Mutating a minibinder against a HicB family protein

Our target was a HicB family protein from Paenibacillus: MAVKHRIKCDGSEVMVREEEGSYILSIQASSNPLGFGSLLEAFPNQDEAVRAAEKFCMMLAVAKERGYYLENGYFVKPEKERIPVNVCLQQDELTEESWIIRLERV

Our starting design was a minibinder of 71 residues: SNEEMFQLINSNPPFLRFYVRLRRIMRARGEPPTEESQERIYEMLYLYLELDEAGFSEEEAMEIIKALYFQ

Computed backbone of the complex, before any changes:
Amino acid sequence: MAVKHRIKCDGSEVMVREEEGSYILSIQASSNPLGFGSLLEAFPNQDEAVRAAEKFCMMLAVAKERGYYLENGYFVKPEKERIPVNVCLQQDELTEESWIIRLERV
Amino acid sequence: SNEEMFQLINSNPPFLRFYVRLRRIMRARGEPPTEESQERIYEMLYLYLELDEAGFSEEEAMEIIKALYFQ
Repeated sequence: MAVKHRIKCDGSEVMVREEEGSYILSIQASSNPLGFGSLLEAFPNQDEAVRAAEKFCMMLAVAKERGYYLENGYFVKPEKERIPVNVCLQQDELTEESWIIRLERV
Repeated sequence: SNEEMFQLINSNPPFLRFYVRLRRIMRARGEPPTEESQERIYEMLYLYLELDEAGFSEEEAMEIIKALYFQ
């Protein structure tokens, strides 16, 4: 298992690692440096995983500005429906604009 | 709950591996990334947990789950 890519996202680190031909995207908070962090999703190739890592960084930053936090693979905000991260990351059509609309939906 | 299974995946390498294998199968079958398909994966992982507790190997559990969910 080898780390292929890593980026800093708002005080956390997002990593792409290869495991048995799959590319696993995970996030590790700076307060918990042990292990490989929390799963975001698995992808079939490195290019897809790296693009997803960059998309996740945008998603996280935008969501945090709007009062969401990340919990157990979901974006969470009081009085809002929880949003599963891995489903959104696998939607190729998700843009910053459509993401904002999803976050502001009642 | 899905939260409990998510924690199991993140703290137990065999469960992470099983999740990754299931996602690979679903992607190969062209199944869309939906909340319904994600719920189905959690159902399969809970079955894997039961099979693991009953003494089935990972490969035996995979064969059973593939027969039940993927034909």

Every structure here was computed, and each effect comes from a prediction model's assessment of the interface rather than from a measurement.

Let us walk across the site. The binder's first helix lay against target residues S38, L39, N72 and G73. Its second helix followed the target's strand from L39 through E41 and A42 to the loop residue P44. The binder's next loop and third helix met the target's P84 and the helical residues N86 and Q90. Each trial began from the best design so far, which we will call the parent.

1. We begin with E3L/R23K/R27P. Binder E3 rested against target N72, R23 formed a salt bridge with target E41, and R27 touched target P44 while pairing with E48. What happened to predicted binding was that it went down. L3 and K23 kept the old contacts, but P27 had no lasting partner. Proline in a helix is a natural suspect, though the three mutations were not separated.

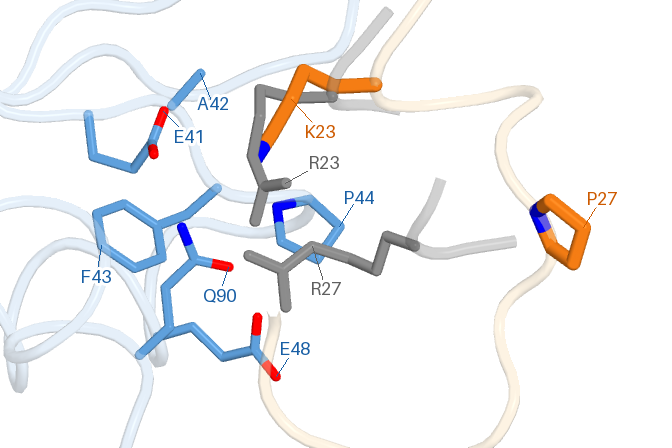
R23K and R27P near target E41, P44 and E48, with old side chains in gray, new ones in orange and target residues in blue. Only one of the repeated predictions is pictured each time, with dashes for its possible hydrogen bonds; only those that persist from model to model count as bonds in the text.

2. Next, E3Q/R23H/P33T changed the residues that met target N72, E41 and Q90, respectively. Now, when it came to this combination, modelled binding got worse. The binder could not be placed reliably on the target, so we have no contacts to explain why.

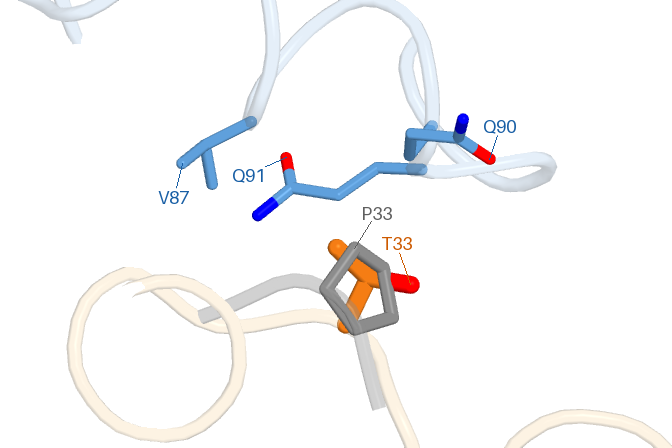
P33T beside target V87, Q90 and Q91.

3. Binder F6 nestled among target S38, L39, N72 and G73, I9 grazed L39, and V20 touched A42. Consider F6E/I9Y/V20A, which worsened predicted binding. The binder shifted, with Y9 against target L39 and A20 against I24, while E6 hardly reached N72. Trading a well-seated ring for a charge may have unseated the first helix, but the other mutations could share the blame.

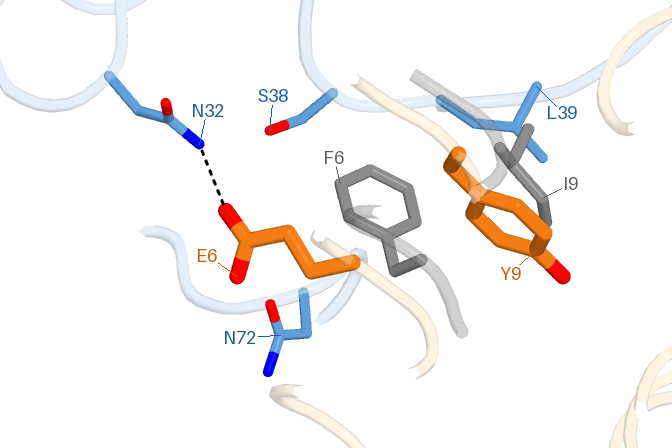
F6E and I9Y near target S38, L39 and N72, with the old binder laid onto the new pose.

4. P33F changed a binder loop proline that leaned on target Q90. The status of P33F was improved predicted affinity, and this design became the parent. The phenylalanine spread across target N86, V87 and Q90, and binder E35 also reached V87. Broader coverage of that target helix probably outweighed the loss of the salt bridge from binder R27 to target E48.

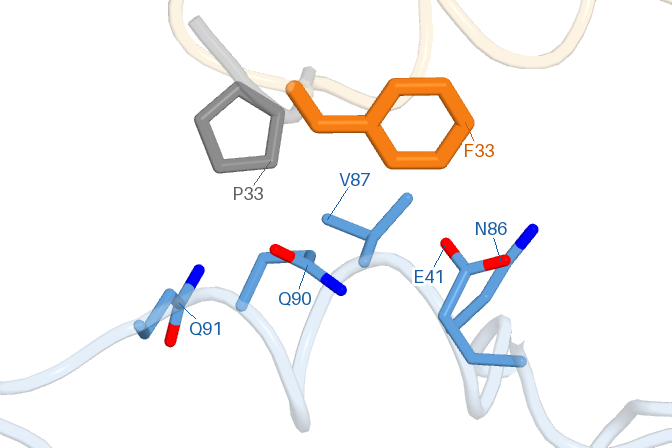
P33F with target N86, V87 and Q90.

5. F33S then put serine in place of the ring lying across target N86, V87 and Q90. What happened to computed binding was that it fell. Of those partners, serine kept only Q90, which suggests that this position benefited from a large nonpolar surface.

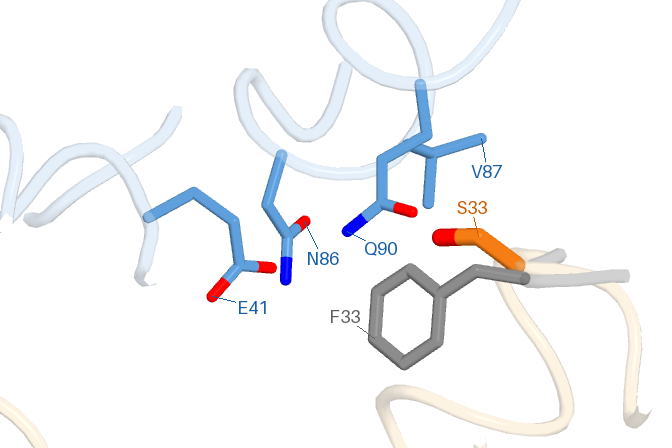
F33S with target N86, V87 and Q90.

6. R27M replaced an arginine that, in this parent, lay along target F43 and P44 and hydrogen bonded to Q90 and the backbone of A42. When it came to R27M, predicted binding got worse. Methionine held on to P44 alone. Its side chain cannot donate hydrogen bonds, which probably mattered beside the target's exposed backbone.

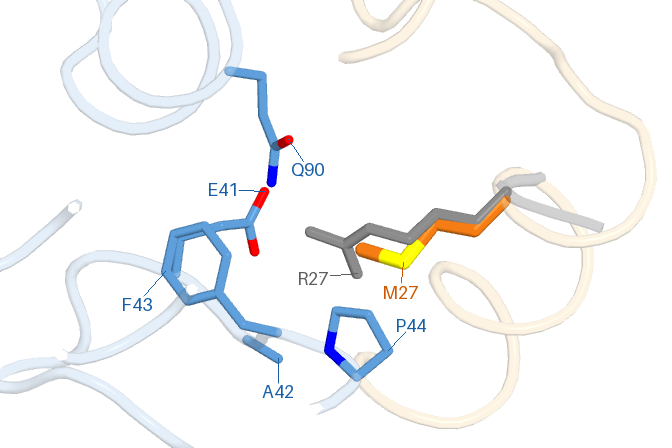
R27M near target A42, F43, P44 and Q90.

7. Binder E3 now touched target N72 and formed a salt bridge with R82. Consider E3L by itself, which left modelled binding about the same. Leucine stayed against N72 and gave up the charge pair, so that pair was apparently dispensable. The parent remained as it was.

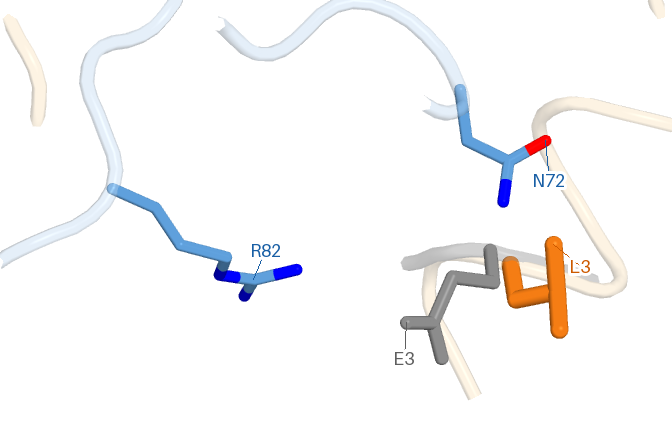
E3L beside target N72 and R82.

8. Q38R altered a glutamine in the binder's third helix that hydrogen bonded to target N86 and touched V87. As for its status, predicted affinity was roughly retained. Arginine kept both partners and added target Y74 and P84. The extra contacts brought no evident benefit, perhaps because ordering a long, flexible side chain has a cost, and the mutation was not kept.

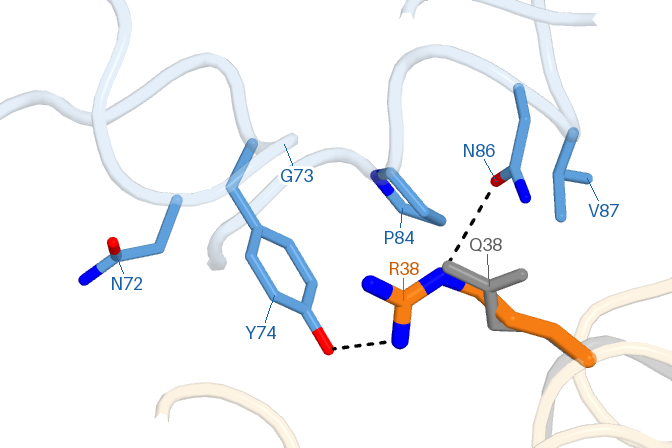
Q38R among target Y74, P84, N86 and V87.

9. E3D shortened the acidic side chain that met target N72 and R82. What happened to predicted binding was that it went up, and D3 joined F33 in the parent. Aspartate made the same contacts as glutamate, so these do not explain the gain. Possibly the shorter side chain was easier to hold in place.

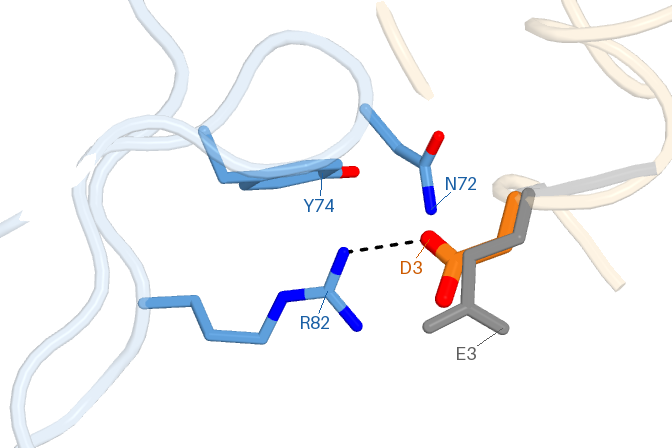
E3D near target N72, Y74 and R82.

10. S57T took us to a binder loop residue with no persistent contact with the target. When it came to S57T, computed binding stayed about where it was. Threonine found no partner either, as we might expect away from the interface, and the parent kept its serine.

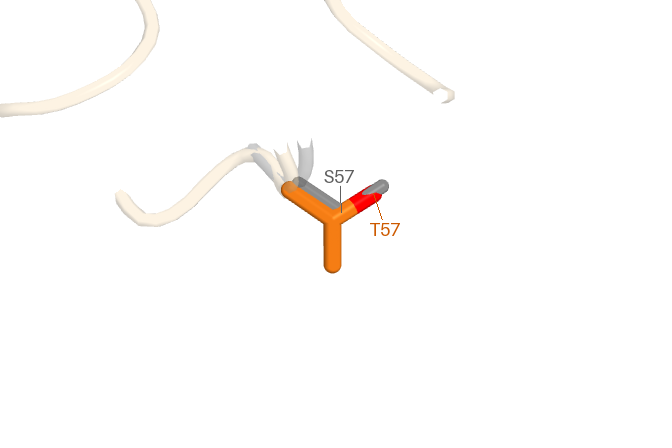
S57T, with no target residue near enough to be drawn.

11. Near the start of the first helix, binder N2 hydrogen bonded to target Y74. Consider N2D, which was predicted to weaken binding. The hydrogen bond survived, but farther away binder Y19 lost its packing against target E41, and V20 lost A42. The new charge may have disturbed how the binder sat, although the local contacts offer no explanation.

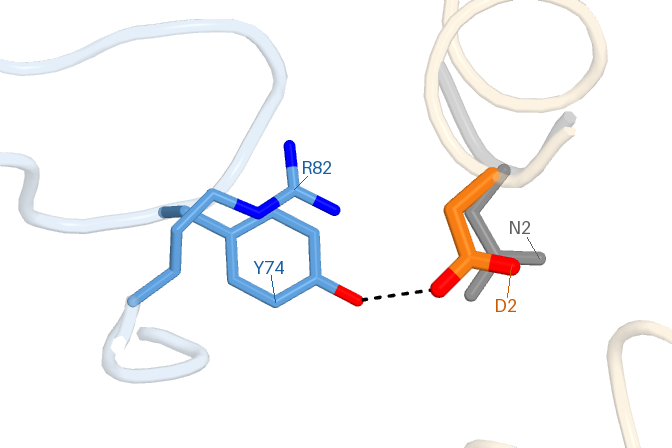
N2D beside target Y74 and R82.

12. F33P restored the original proline where phenylalanine had covered target N86, V87 and Q90. Its status was diminished predicted affinity relative to the parent. Proline touched target E41, N86 and Q90 but missed V87, and binder Y19 lost its hydrogen bond to N86. Serine had missed V87 too, so reaching that nonpolar side chain may have been the ring's advantage.

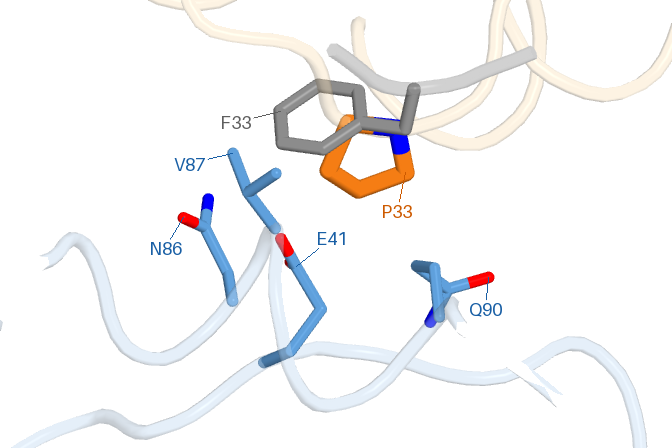
F33P with target E41, N86, V87 and Q90.

13. In L8K/R24M/E39A, binder L8 and E39 had no regular target partners, while R24 hydrogen bonded to target S22 and the backbone of E20. What happened to modelled binding was that it rose, and all three mutations entered the parent. M24 settled against target A42, F43 and P44, whereas K8 and A39 stayed off the interface. That nonpolar packing is the likeliest explanation, though R24M was not tested alone.

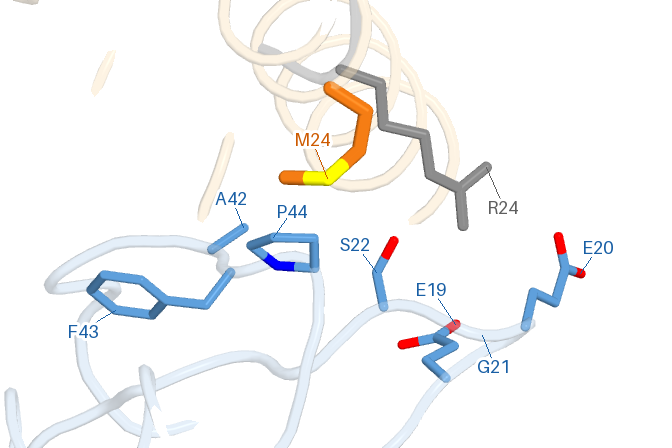
R24M near target E20, S22, A42, F43 and P44.

14. R27Q returned to the arginine that contacted target F43, P44, Q90 and the A42 backbone. Now, with R27Q, predicted binding stayed about level, and the parent kept arginine. Glutamine preserved only the hydrogen bond to the A42 backbone. Methionine had lacked that bond and fared worse, so it may be the important one, although the two trials had different parents.

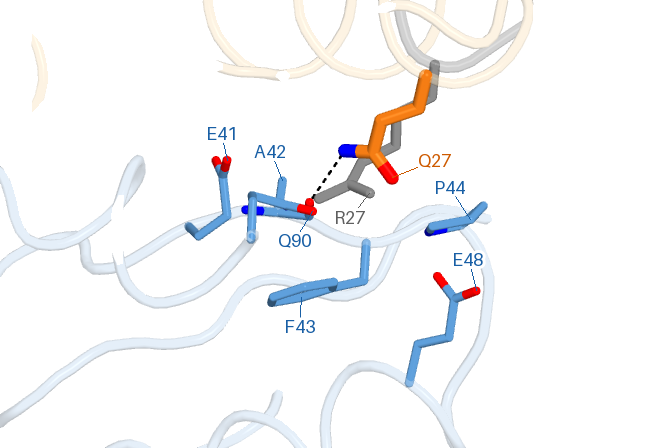
R27Q near target A42, F43, P44 and Q90.

15. Binder Y19, in the second helix, lay over target L39 and E41 and hydrogen bonded to E41 and N86. Consider Y19D, which made predicted binding far worse. Aspartate only brushed L39, and binder F6 and R23 lost contacts as well. The mutation removed a link between the target's strand and helix, and probably added repulsion from target E41.

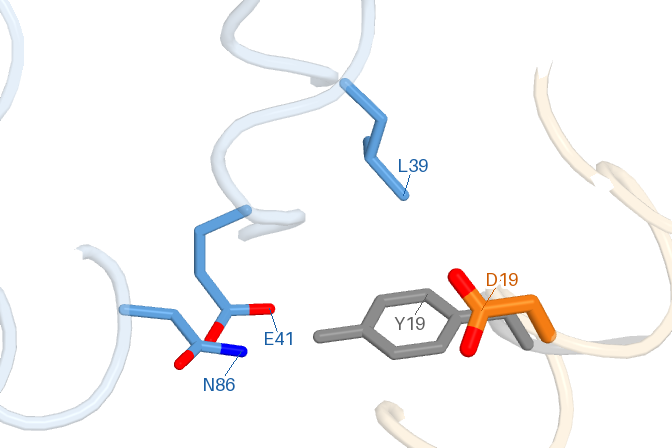
Y19D with target L39, E41 and N86.

16. M24Q exchanged the methionine against target A42, F43 and P44 for a polar residue of similar size. Its status was lower computed affinity than the parent's. Glutamine turned to target S22 and the E20 backbone, just as arginine had, and binder V20 lost contact with A42. This supports the idea that nonpolar packing served position 24 better than those hydrogen bonds did.

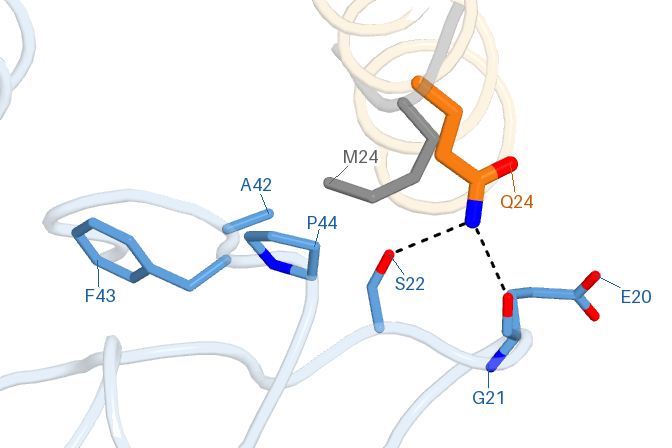
M24Q near target E20, S22, A42, F43 and P44.

17. N2L replaced the asparagine that hydrogen bonded to target Y74. What happened to predicted binding was that it more or less stayed put, so the parent was unchanged. Leucine merely skimmed Y74. Since aspartate had kept the bond and done worse, that bond probably did not decide either result.

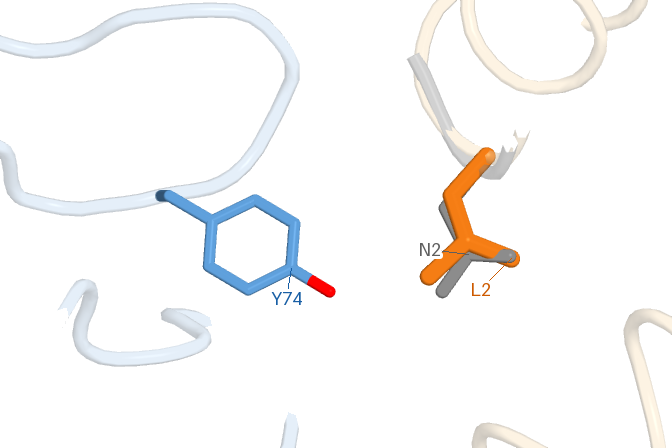
N2L beside target Y74.

18. In I9Y/N10L/Y19R, binder I9 had grazed target L39, N10 had met S38 and the L39 backbone, and Y19 had linked L39, E41 and N86. When it came to this set, modelled binding got far worse. R19 formed a salt bridge with target E41, but the binder moved, leaving Y9 and L10 without stable contacts and pulling D3 from its partners. Losing the tyrosine plausibly contributed, though we cannot apportion the damage.

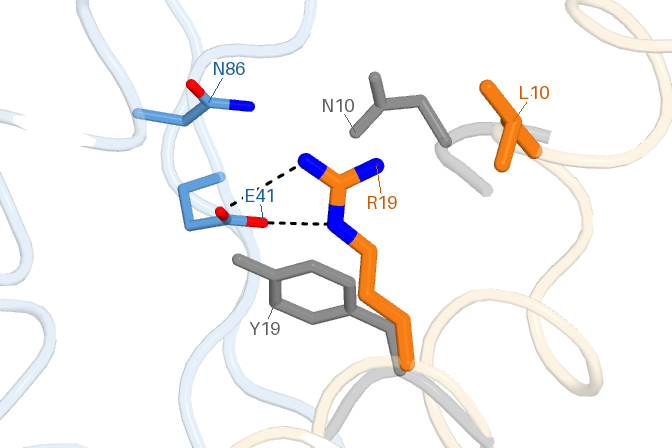
Y19R and N10L with target E41 and N86, the old binder overlaid on the new pose.

19. Binder D3 engaged target N72 and R82, Q7 hydrogen bonded to N72, and Y19 spanned L39, E41 and N86. Consider D3W/Q7M/Y19K, which greatly worsened predicted binding. The binder shifted again, W3 and M7 found no lasting partners, and F6 left target S38, L39 and N72. K19 paired with target E41, so in both of these combinations a salt bridge seemed unable to make up for what was lost.

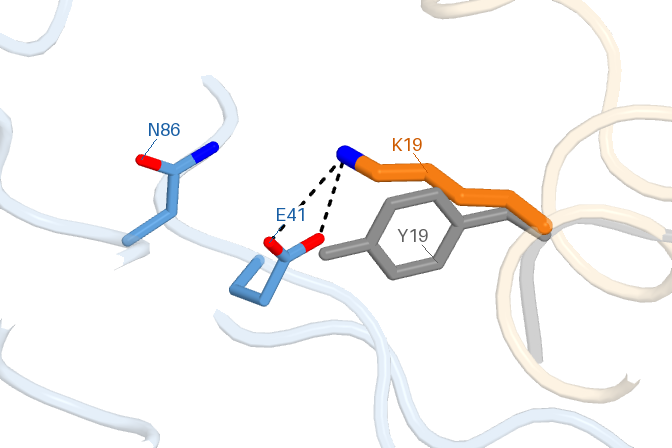
Y19K with target E41 and N86, the old binder overlaid on the new pose.

The best design was therefore the one from trial 13, carrying E3D/L8K/R24M/P33F/E39A. It was predicted to bind far better than the start, with a confidently modelled interface.

Here is its sequence: SNDEMFQKINSNPPFLRFYVRLRMIMRARGEPFTEESQARIYEMLYLYLELDEAGFSEEEAMEIIKALYFQ

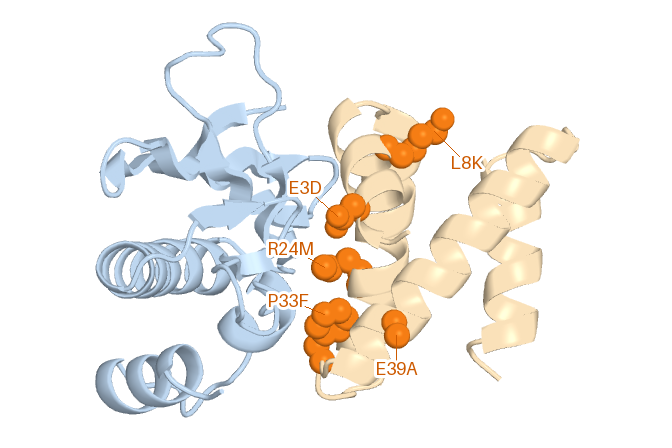
The final complex, with the target in pale blue, the binder in pale orange and side chains that differ from the start as orange spheres.

So what does this target want from a binder? Most clearly, the predictions favor tyrosine at binder position 19, with a ring to cover target L39 and E41 and a hydroxyl to bond with E41 and N86. They favor phenylalanine at 33, reaching target V87, and a nonpolar residue such as methionine at 24, against target A42, F43 and P44. Position 27 appears to need a hydrogen bond donor for the target's A42 backbone, and aspartate did best at position 3. Binder F6, N10 and R23 also look worth keeping, though they were only changed alongside other residues.

The predictions argue against a charged residue at binder position 19, serine or proline at 33, glutamine at 24, methionine at 27 and aspartate at 2. They also caution against adding contacts for their own sake, since arginine at 38 reached more of the target with no expected gain in binding.